# Tuning a minibinder against a bacterial deaminase

The target is a reactive intermediate/imine deaminase from Chitinophagaceae: MDYKMKKLITIAVMGLLIMTAYAQTDNAGSKPFSNYTEYKGLVFVAGQIGNADAGFSEEVRQALNNVNAILKQAGTSMKKVLNVTVYLRNMQQIDEFNSIYQIYFQAPYPARTCVAVSDLVKRANVEISVIAVK

The starting design is an 87-residue minibinder: MYAVLKYPKIETLDEFREIVLSWLRENGVDESSVEPRDLSYDPEDDVFTLFGRARKKSGGTVVIFLAMDENGIIRISLYEKKPGEED

This is the structural model for those sequences.
Amino acid sequence: MDYKMKKLITIAVMGLLIMTAYAQTDNAGSKPFSNYTEYKGLVFVAGQIGNADAGFSEEVRQALNNVNAILKQAGTSMKKVLNVTVYLRNMQQIDEFNSIYQIYFQAPYPARTCVAVSDLVKRANVEISVIAVK
Amino acid sequence: MYAVLKYPKIETLDEFREIVLSWLRENGVDESSVEPRDLSYDPEDDVFTLFGRARKKSGGTVVIFLAMDENGIIRISLYEKKPGEED
Repeated sequence: MDYKMKKLITIAVMGLLIMTAYAQTDNAGSKPFSNYTEYKGLVFVAGQIGNADAGFSEEVRQALNNVNAILKQAGTSMKKVLNVTVYLRNMQQIDEFNSIYQIYFQAPYPARTCVAVSDLVKRANVEISVIAVK
Repeated sequence: MYAVLKYPKIETLDEFREIVLSWLRENGVDESSVEPRDLSYDPEDDVFTLFGRARKKSGGTVVIFLAMDENGIIRISLYEKKPGEED
């Protein structure tokens, strides 16, 4: 399959998935928090997690993909992130986390805090929050 | 391990796959063990990605994460699973 054909197929599939997700999403107003907020050109992204049962690398990938999706909704991008806060249940996994993280962020890297915590929502092993500029 | 490969014009997925598999082979990975073998495309970022795993020729598991942007810049990360690590 050539490069252009894979792009065309992917775009068509993503377009269909977006249409079905849009039709199904309108009950989200019951949550007591926003996916992001904005103030004076800053975008504050709520903590994102992945599926704790998928394996750590996949869980991290899902969390970072969720951050990226919210930044896109807010009209910004991963390249405009100024600050990243990372919560890990197990600091022994920091090297594995970094191996994935460095695909999503490039030098000059955003400022980052990474801490170990005893528990996260839905028994997640990672949670990631960012602040970006528009 | 992290690497940046620069191929200014890749025209087919087979060309891209051969470049990545060759690099993995040169770096001690059994390229026949790579799973999944197909790229995902993100149209919003215009990037192809692979998240997968493979075995090292010396034994053990590596996790592979890579992205190729619209300019043919390929960023690849390999993480060697430690003994006893789940995933």

The site is mostly helical. Target residues I100, I103 and Y104 offer a hydrophobic patch, accompanied by the polar S99, Q102 and Q106 and the acidic D95 and E96. Another stretch of the target contributes S57, E58, R61, N68 and K72. The starting binder meets this site mainly with its strands, and also touches the target's N-terminal segment between Y3 and M14.

None of these binders was made or tested in a lab; all structures and binding effects are predictions.

## Trial 1: L13K

L13K, in the binder's first helix, leaves predicted binding about the same. The leucine rests against target Y3 and K6, whereas the lysine only grazes target M5. The binder also loses contacts from L39 to target K6, and from Y41 and D46 to target K7. That these go at no clear cost suggests the target's N-terminal segment contributes little. The starting design remains the best design so far.

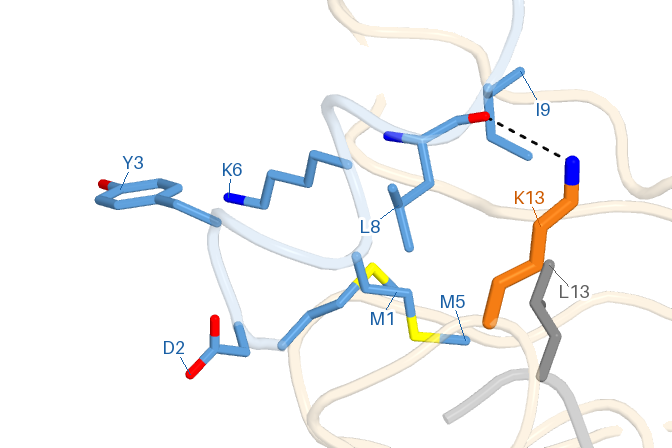
L13K near target Y3, M5 and K6, with the old side chain in gray, the new one in orange and target residues in blue. Dashes in these pictures mark polar contacts in a single prediction; the text goes by what most predictions agree on, which may be fewer bonds.

## Trial 2: Y2F

With Y2F, the modelled interaction is essentially unchanged. The mutation removes a hydroxyl from a side chain on the binder's first strand, and either ring lies against target Q102. The hydroxyl therefore looks dispensable, but removing it brings no advantage, and the tyrosine stays.

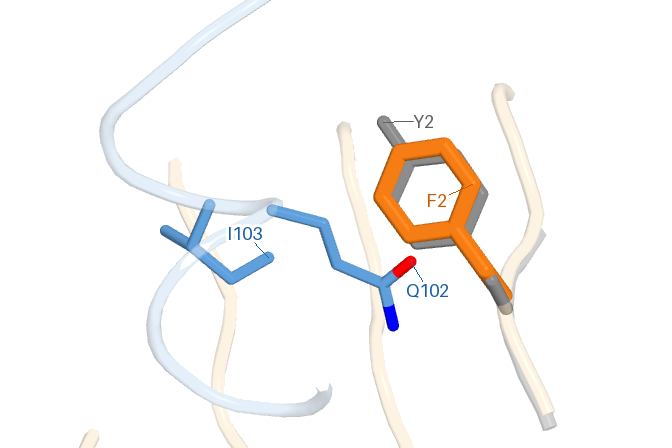
Y2F beside target Q102 and I103.

## Trial 3: D45A+D46V+F65L

Together, D45A+D46V+F65L make little difference to predicted binding. The binder's loop residue D45 gives up a hydrogen bond to target N68 and a salt bridge with K72, while binder D46 gives up its salt bridge with target K7. On strand 4, the smaller L65 still touches target I100 and I103 but no longer reaches R61.

Elsewhere, binder Y2 gains contact with target I103, and binder D38 settles against target R61, though close to the like-charged E58. Gains may be offsetting losses, or the lost contacts may matter little. None of the mutations is kept.

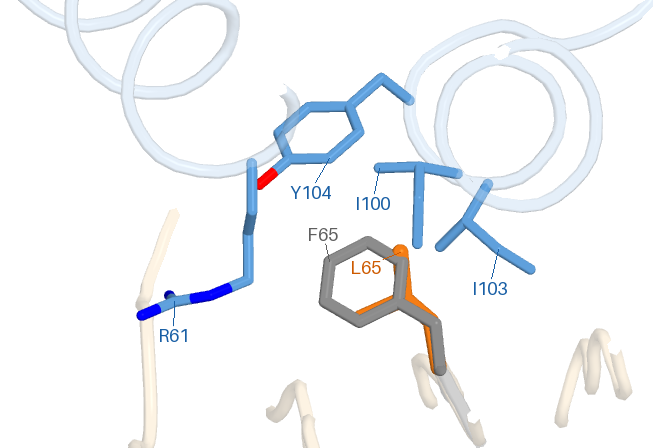
F65L with target R61, I100, I103 and Y104.

## Trial 4: I10A

I10A is predicted to boost binding greatly. The isoleucine, in a binder loop, only brushes target Y3, and the alanine makes no lasting contact, so the explanation probably lies in the shift of the whole binder that follows.

Binder L13 and L39 let go of contacts with the target's N-terminal segment. On strand 2, binder R37 now hydrogen-bonds to the backbone of target A54 and leans on E58, while binder D38 comes against target R61. Trimming the bulky side chain may allow a better seating on the helical site. I10A is carried forward in the new best design so far.

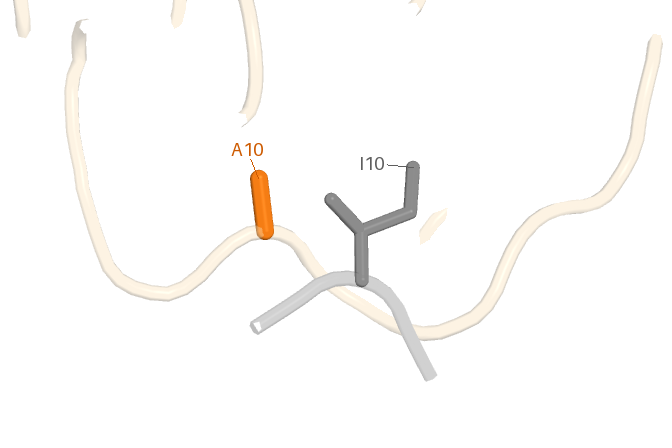
I10A on the binder, with no target residue close enough to draw.

## Trial 5: Y2H+D38A+D87E

The modelled interaction gets much weaker with Y2H+D38A+D87E. Histidine keeps the binder's contact with target Q102, but alanine at position 38 loses both the packing and the salt bridge with target R61. At the binder's tail, E87 leaves the spot D87 occupied against target G55 and near E96.

Binder R37 also loses its contacts, and binder R75 loses its hydrogen bond to the backbone of target I103 while coming to rest on Q106. Removing the charge partner of target R61 is a plausible cause, though this trial cannot separate the mutations. All are discarded.

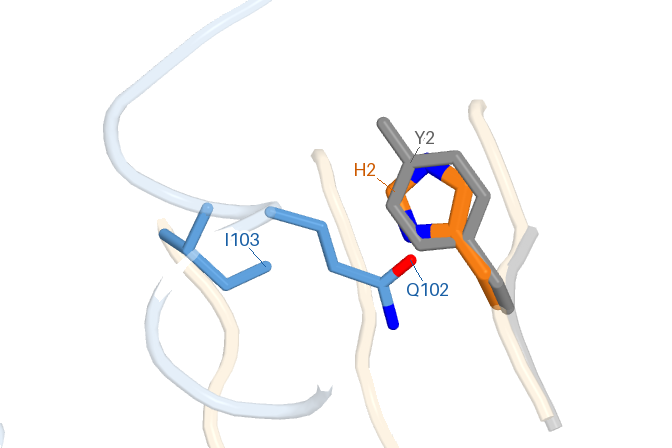
Y2H next to target Q102 and I103.

## Trial 6: A10I+E44D+F51Y

A10I+E44D+F51Y is predicted to diminish binding sharply. With isoleucine back at position 10, the binder shifts, and the contacts its R37 and D38 gained in trial 4 disappear. The shorter D44 touches target K72 but lacks the glutamate's salt bridge, while binder Y51 covers target S57, E58 and R61 as the phenylalanine does.

New contacts from binder D45 to target N68 and from binder F65 to target S57 evidently do not compensate. Trial 4 makes the reversal at position 10 the leading suspect, although the other mutations may contribute. The I10A design stays in place.

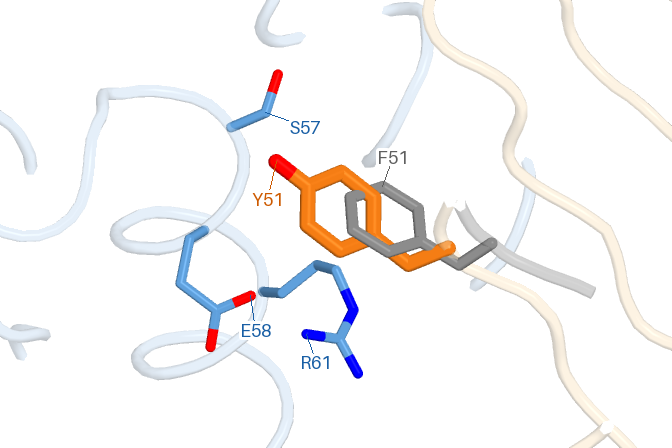
F51Y with target S57, E58 and R61, the old binder overlaid on the new pose.

## Trial 7: F51L+Y79L+E85I

Predicted binding falls steeply with F51L+Y79L+E85I. The variant cannot be placed reliably on the target, so only the old contacts offer clues. Binder F51, on strand 3, covers target S57, E58 and R61, and binder Y79, on strand 5, lies across target D95, E96 and S99.

Leucine may be a poor substitute for broad, flat rings on these surfaces. Removing binder E85 should ease repulsion from target E96, but any such benefit is hidden in the combined result. The mutations are dropped.

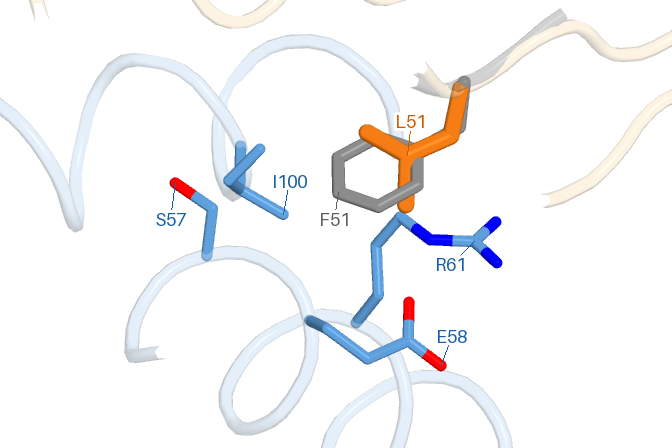
F51L near target S57, E58, R61 and I100, with the variant overlaid on the earlier design's pose.

## Trial 8: E44R+R75Q+Y79H

E44R+R75Q+Y79H makes the modelled interaction far weaker, and no dependable bound arrangement emerges. Each mutation has a possible cost. E44R puts a positive charge where the binder had an acid paired with target K72. R75Q shortens a strand 5 side chain that hydrogen-bonds to target Q106 and the backbone of I103. Y79H offers a smaller, more polar ring to target D95, E96 and S99. The blame cannot be divided, and none is retained.

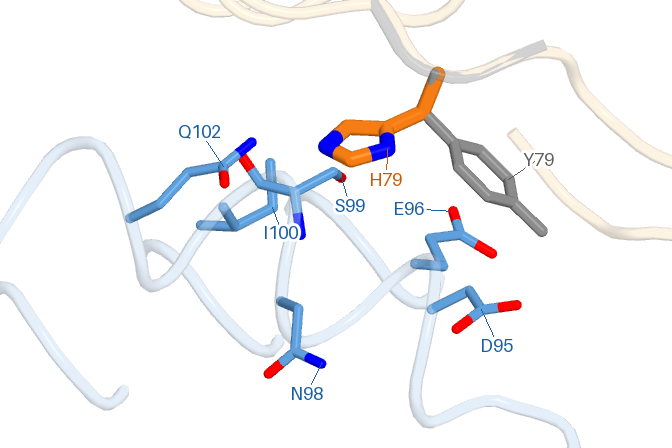
Y79H near target D95, E96 and S99, shown in the earlier design's pose.

## Trial 9: I73N

I73N is predicted to diminish binding. Neither side chain at this strand 5 position keeps up any contact with the target, yet the binder moves. Its R37 parts from target A54 and E58, and its D38 stops packing against target R61. Replacing a hydrophobic residue with a polar one may disturb the binder's own structure, though the contacts do not reveal why it shifts. The isoleucine stays.

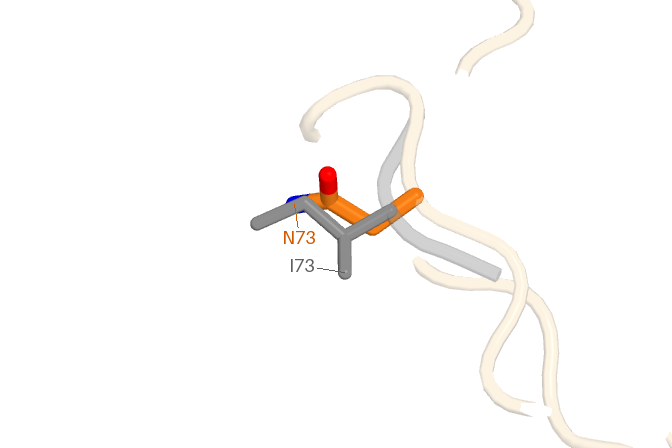
I73N, with the old binder overlaid on the new pose and no target residue near enough to show.

## Trial 10: D42G+F65Y+Y79V

With D42G+F65Y+Y79V, the modelled interaction weakens greatly and the binder's placement becomes uncertain. In the best design so far, binder F65 sits against target R61, I100, I103 and Y104, a largely hydrophobic setting where an added hydroxyl could be costly to bury. Valine at position 79 probably cannot span the surface that tyrosine covers. Binder D42 only skims target K72, but glycine could loosen strand 2. Any of these might contribute, and the set is rejected.

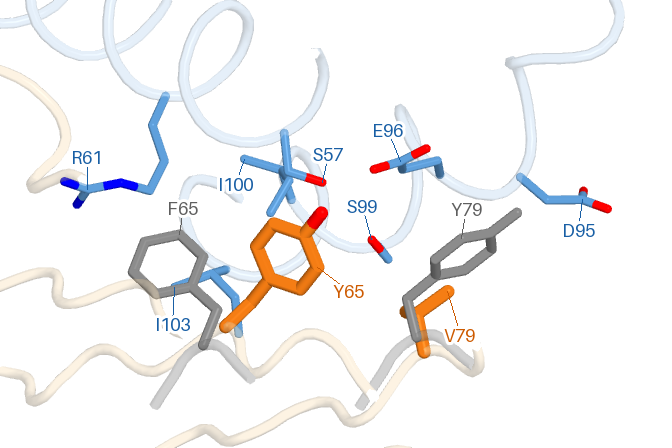
F65Y and Y79V in the earlier design's pose, with target residues including R61, E96, S99, I100 and I103.

## Trial 11: R37K+T49Y+F51Y

A large loss of predicted binding follows R37K+T49Y+F51Y, again without a trustworthy model of the complex. Lysine may fail to reproduce the contacts of binder R37 with target A54 and E58. Binder T49 only just reaches target R61, so a tyrosine there could crowd a region that binder residue 51 already occupies. F51Y also appears in trial 6, but never alone, so its own effect is unresolved. The best design so far is unchanged.

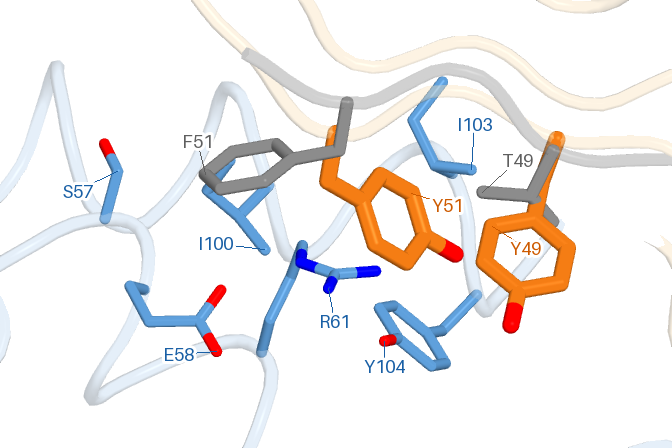
F51Y and T49Y in the earlier design's pose, with target S57, E58, R61, I100, I103 and Y104.

## Trial 12: D45A+R75Q+Y79L

D45A+R75Q+Y79L is expected to diminish binding severely, and leaves the binder with no well-defined position. The mutations replace the binder residues that form a salt bridge with target K72, hydrogen-bond to target I103 and Q106, and cover target D95, E96 and S99, respectively.

D45A is tolerated in trial 3, albeit in a different background, whereas R75Q and Y79L each appear in another heavy loss. This points tentatively to strand 5. Nothing is carried forward.

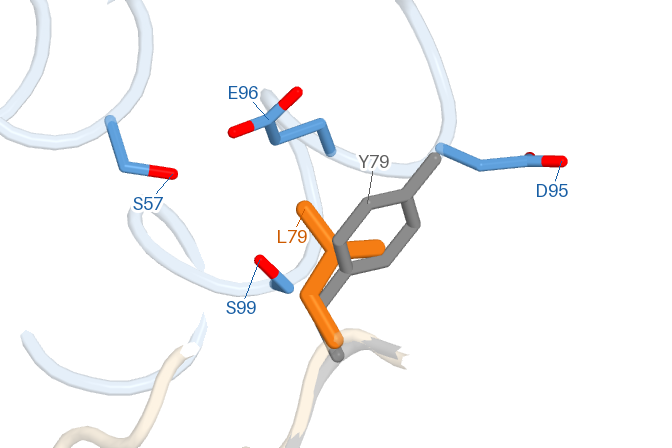
Y79L with target S57, D95, E96 and S99, overlaid on the earlier design's pose.

## Trial 13: S58D

Predicted binding holds about steady with S58D. Neither serine nor aspartate in this binder loop engages the target, which probably explains why the added charge matters so little. The serine is kept.

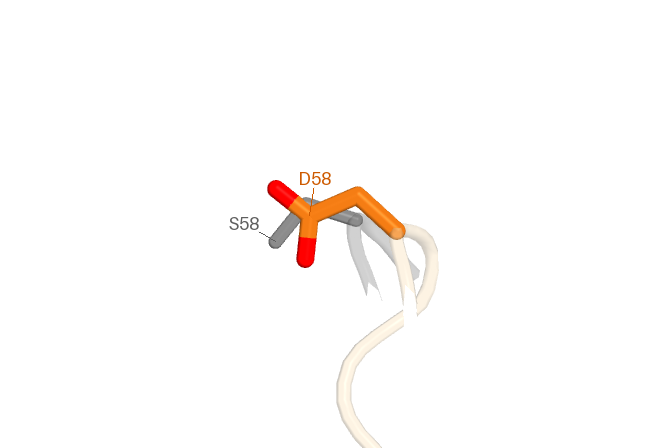
S58D on the binder, with no target residue within drawing range.

## Trial 14: Y7F+V47T+G59D

The modelled interaction gets stronger with Y7F+V47T+G59D. Binder positions 7 and 59 lie in loops and 47 lies on strand 3, and none has a persistent target contact before or after.

The interface changes elsewhere. Binder L66 gains contact with target R61 and I100, and binder Y2 with target I103. Meanwhile, binder F65 leaves target R61, and binder R37 releases target A54 and E58, so those contacts seem not to be essential. The mutations may indirectly improve the fit over the hydrophobic patch, but none can be credited alone. All three join I10A in the best design so far.

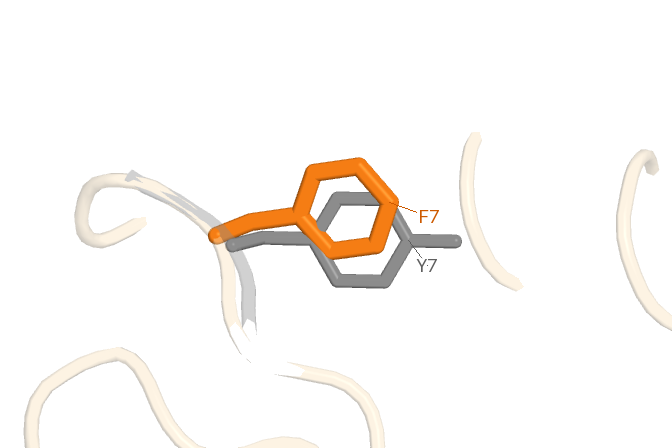
Y7F on the binder, with no target residue close enough to appear.

## Trial 15: E44Q+I64V+I76E

E44Q+I64V+I76E leaves the modelled interaction much weaker, with no reliable placement of the binder. Glutamine removes the charge that binder E44 pairs with target K72. Binder I64 only grazes target S57 and E96, and binder I76 likewise grazes target I103. These strand isoleucines may mainly support the binder's fold, in which case a glutamate at 76 could be especially disruptive. The individual effects are unknown, and the mutations are set aside.

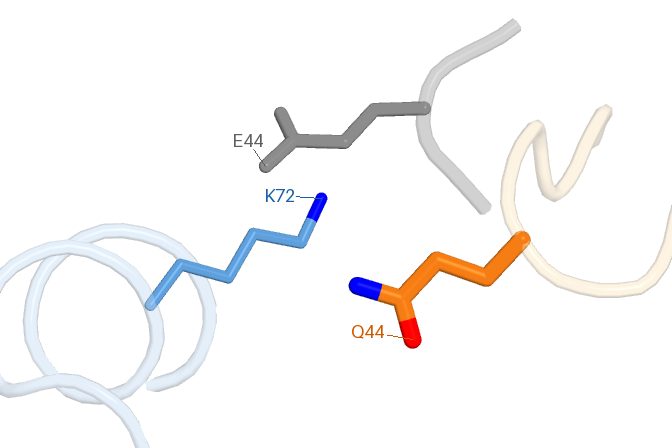
E44Q beside target K72, shown in the earlier design's pose.

## Trial 16: A3E

A3E has no appreciable effect on predicted binding. This strand 1 position makes no sustained target contact as either alanine or glutamate. Binder D45 gains some packing against target K72, without evident benefit, and the mutation is not adopted.

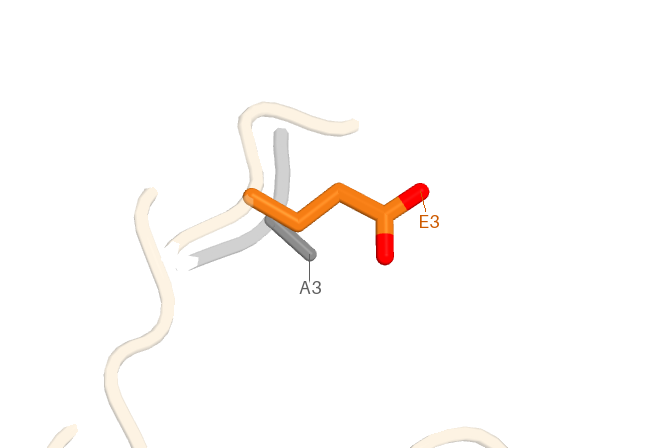
A3E on the binder, with no target residue near enough to draw.

## The resulting design

The best design overall carries Y7F+I10A+V47T+G59D: MYAVLKFPKAETLDEFREIVLSWLRENGVDESSVEPRDLSYDPEDDTFTLFGRARKKSDGTVVIFLAMDENGIIRISLYEKKPGEED

It is predicted to bind far more strongly than the starting design, with a confidently modelled interface. None of its mutated residues is in steady contact with the target, so the gains appear to come from how the binder presents side chains it already had.

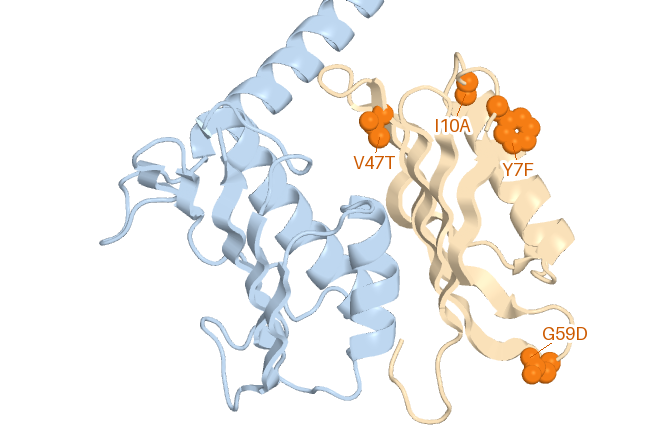
The whole final complex, with the target in pale blue, the binder in pale orange and side chains that differ from the start as orange spheres.

## What this target wants from a binder

The predictions favor a hydrophobic center: binder L66 against target I100, I103 and Y104, with M68 sharing the latter two. Binder position 2 adds a ring by target Q102 and I103, and tyrosine and phenylalanine fare about equally there. Aromatic residues also cover the polar flanks, with binder F51 on target S57, E58 and R61, and binder Y79 on target D95, E96 and S99. Hydrogen-bond donors reach the target's backbone, from binder R75 to Q102 and I103, and from binder S77 to S99.

Around these, the favored design matches charges. Binder D38 pairs with target R61, binder D42, E44 and D45 with target K72, and binder E70 with target K79. Binder K81 and K82 answer target E96 and D95. Contacts with the target's N-terminal segment appear expendable.

The predictions prefer alanine to isoleucine at binder position 10, and isoleucine to asparagine at 73, each shown by a single mutation. They also argue against shrinking binder F51 or Y79, replacing R75, removing the acid at 38 or 44, or putting a charge at 76, although those warnings rest on combined mutations. Above all, they favor preserving the side chains that carry the interface while adjusting the positions that may govern how it sits on the target.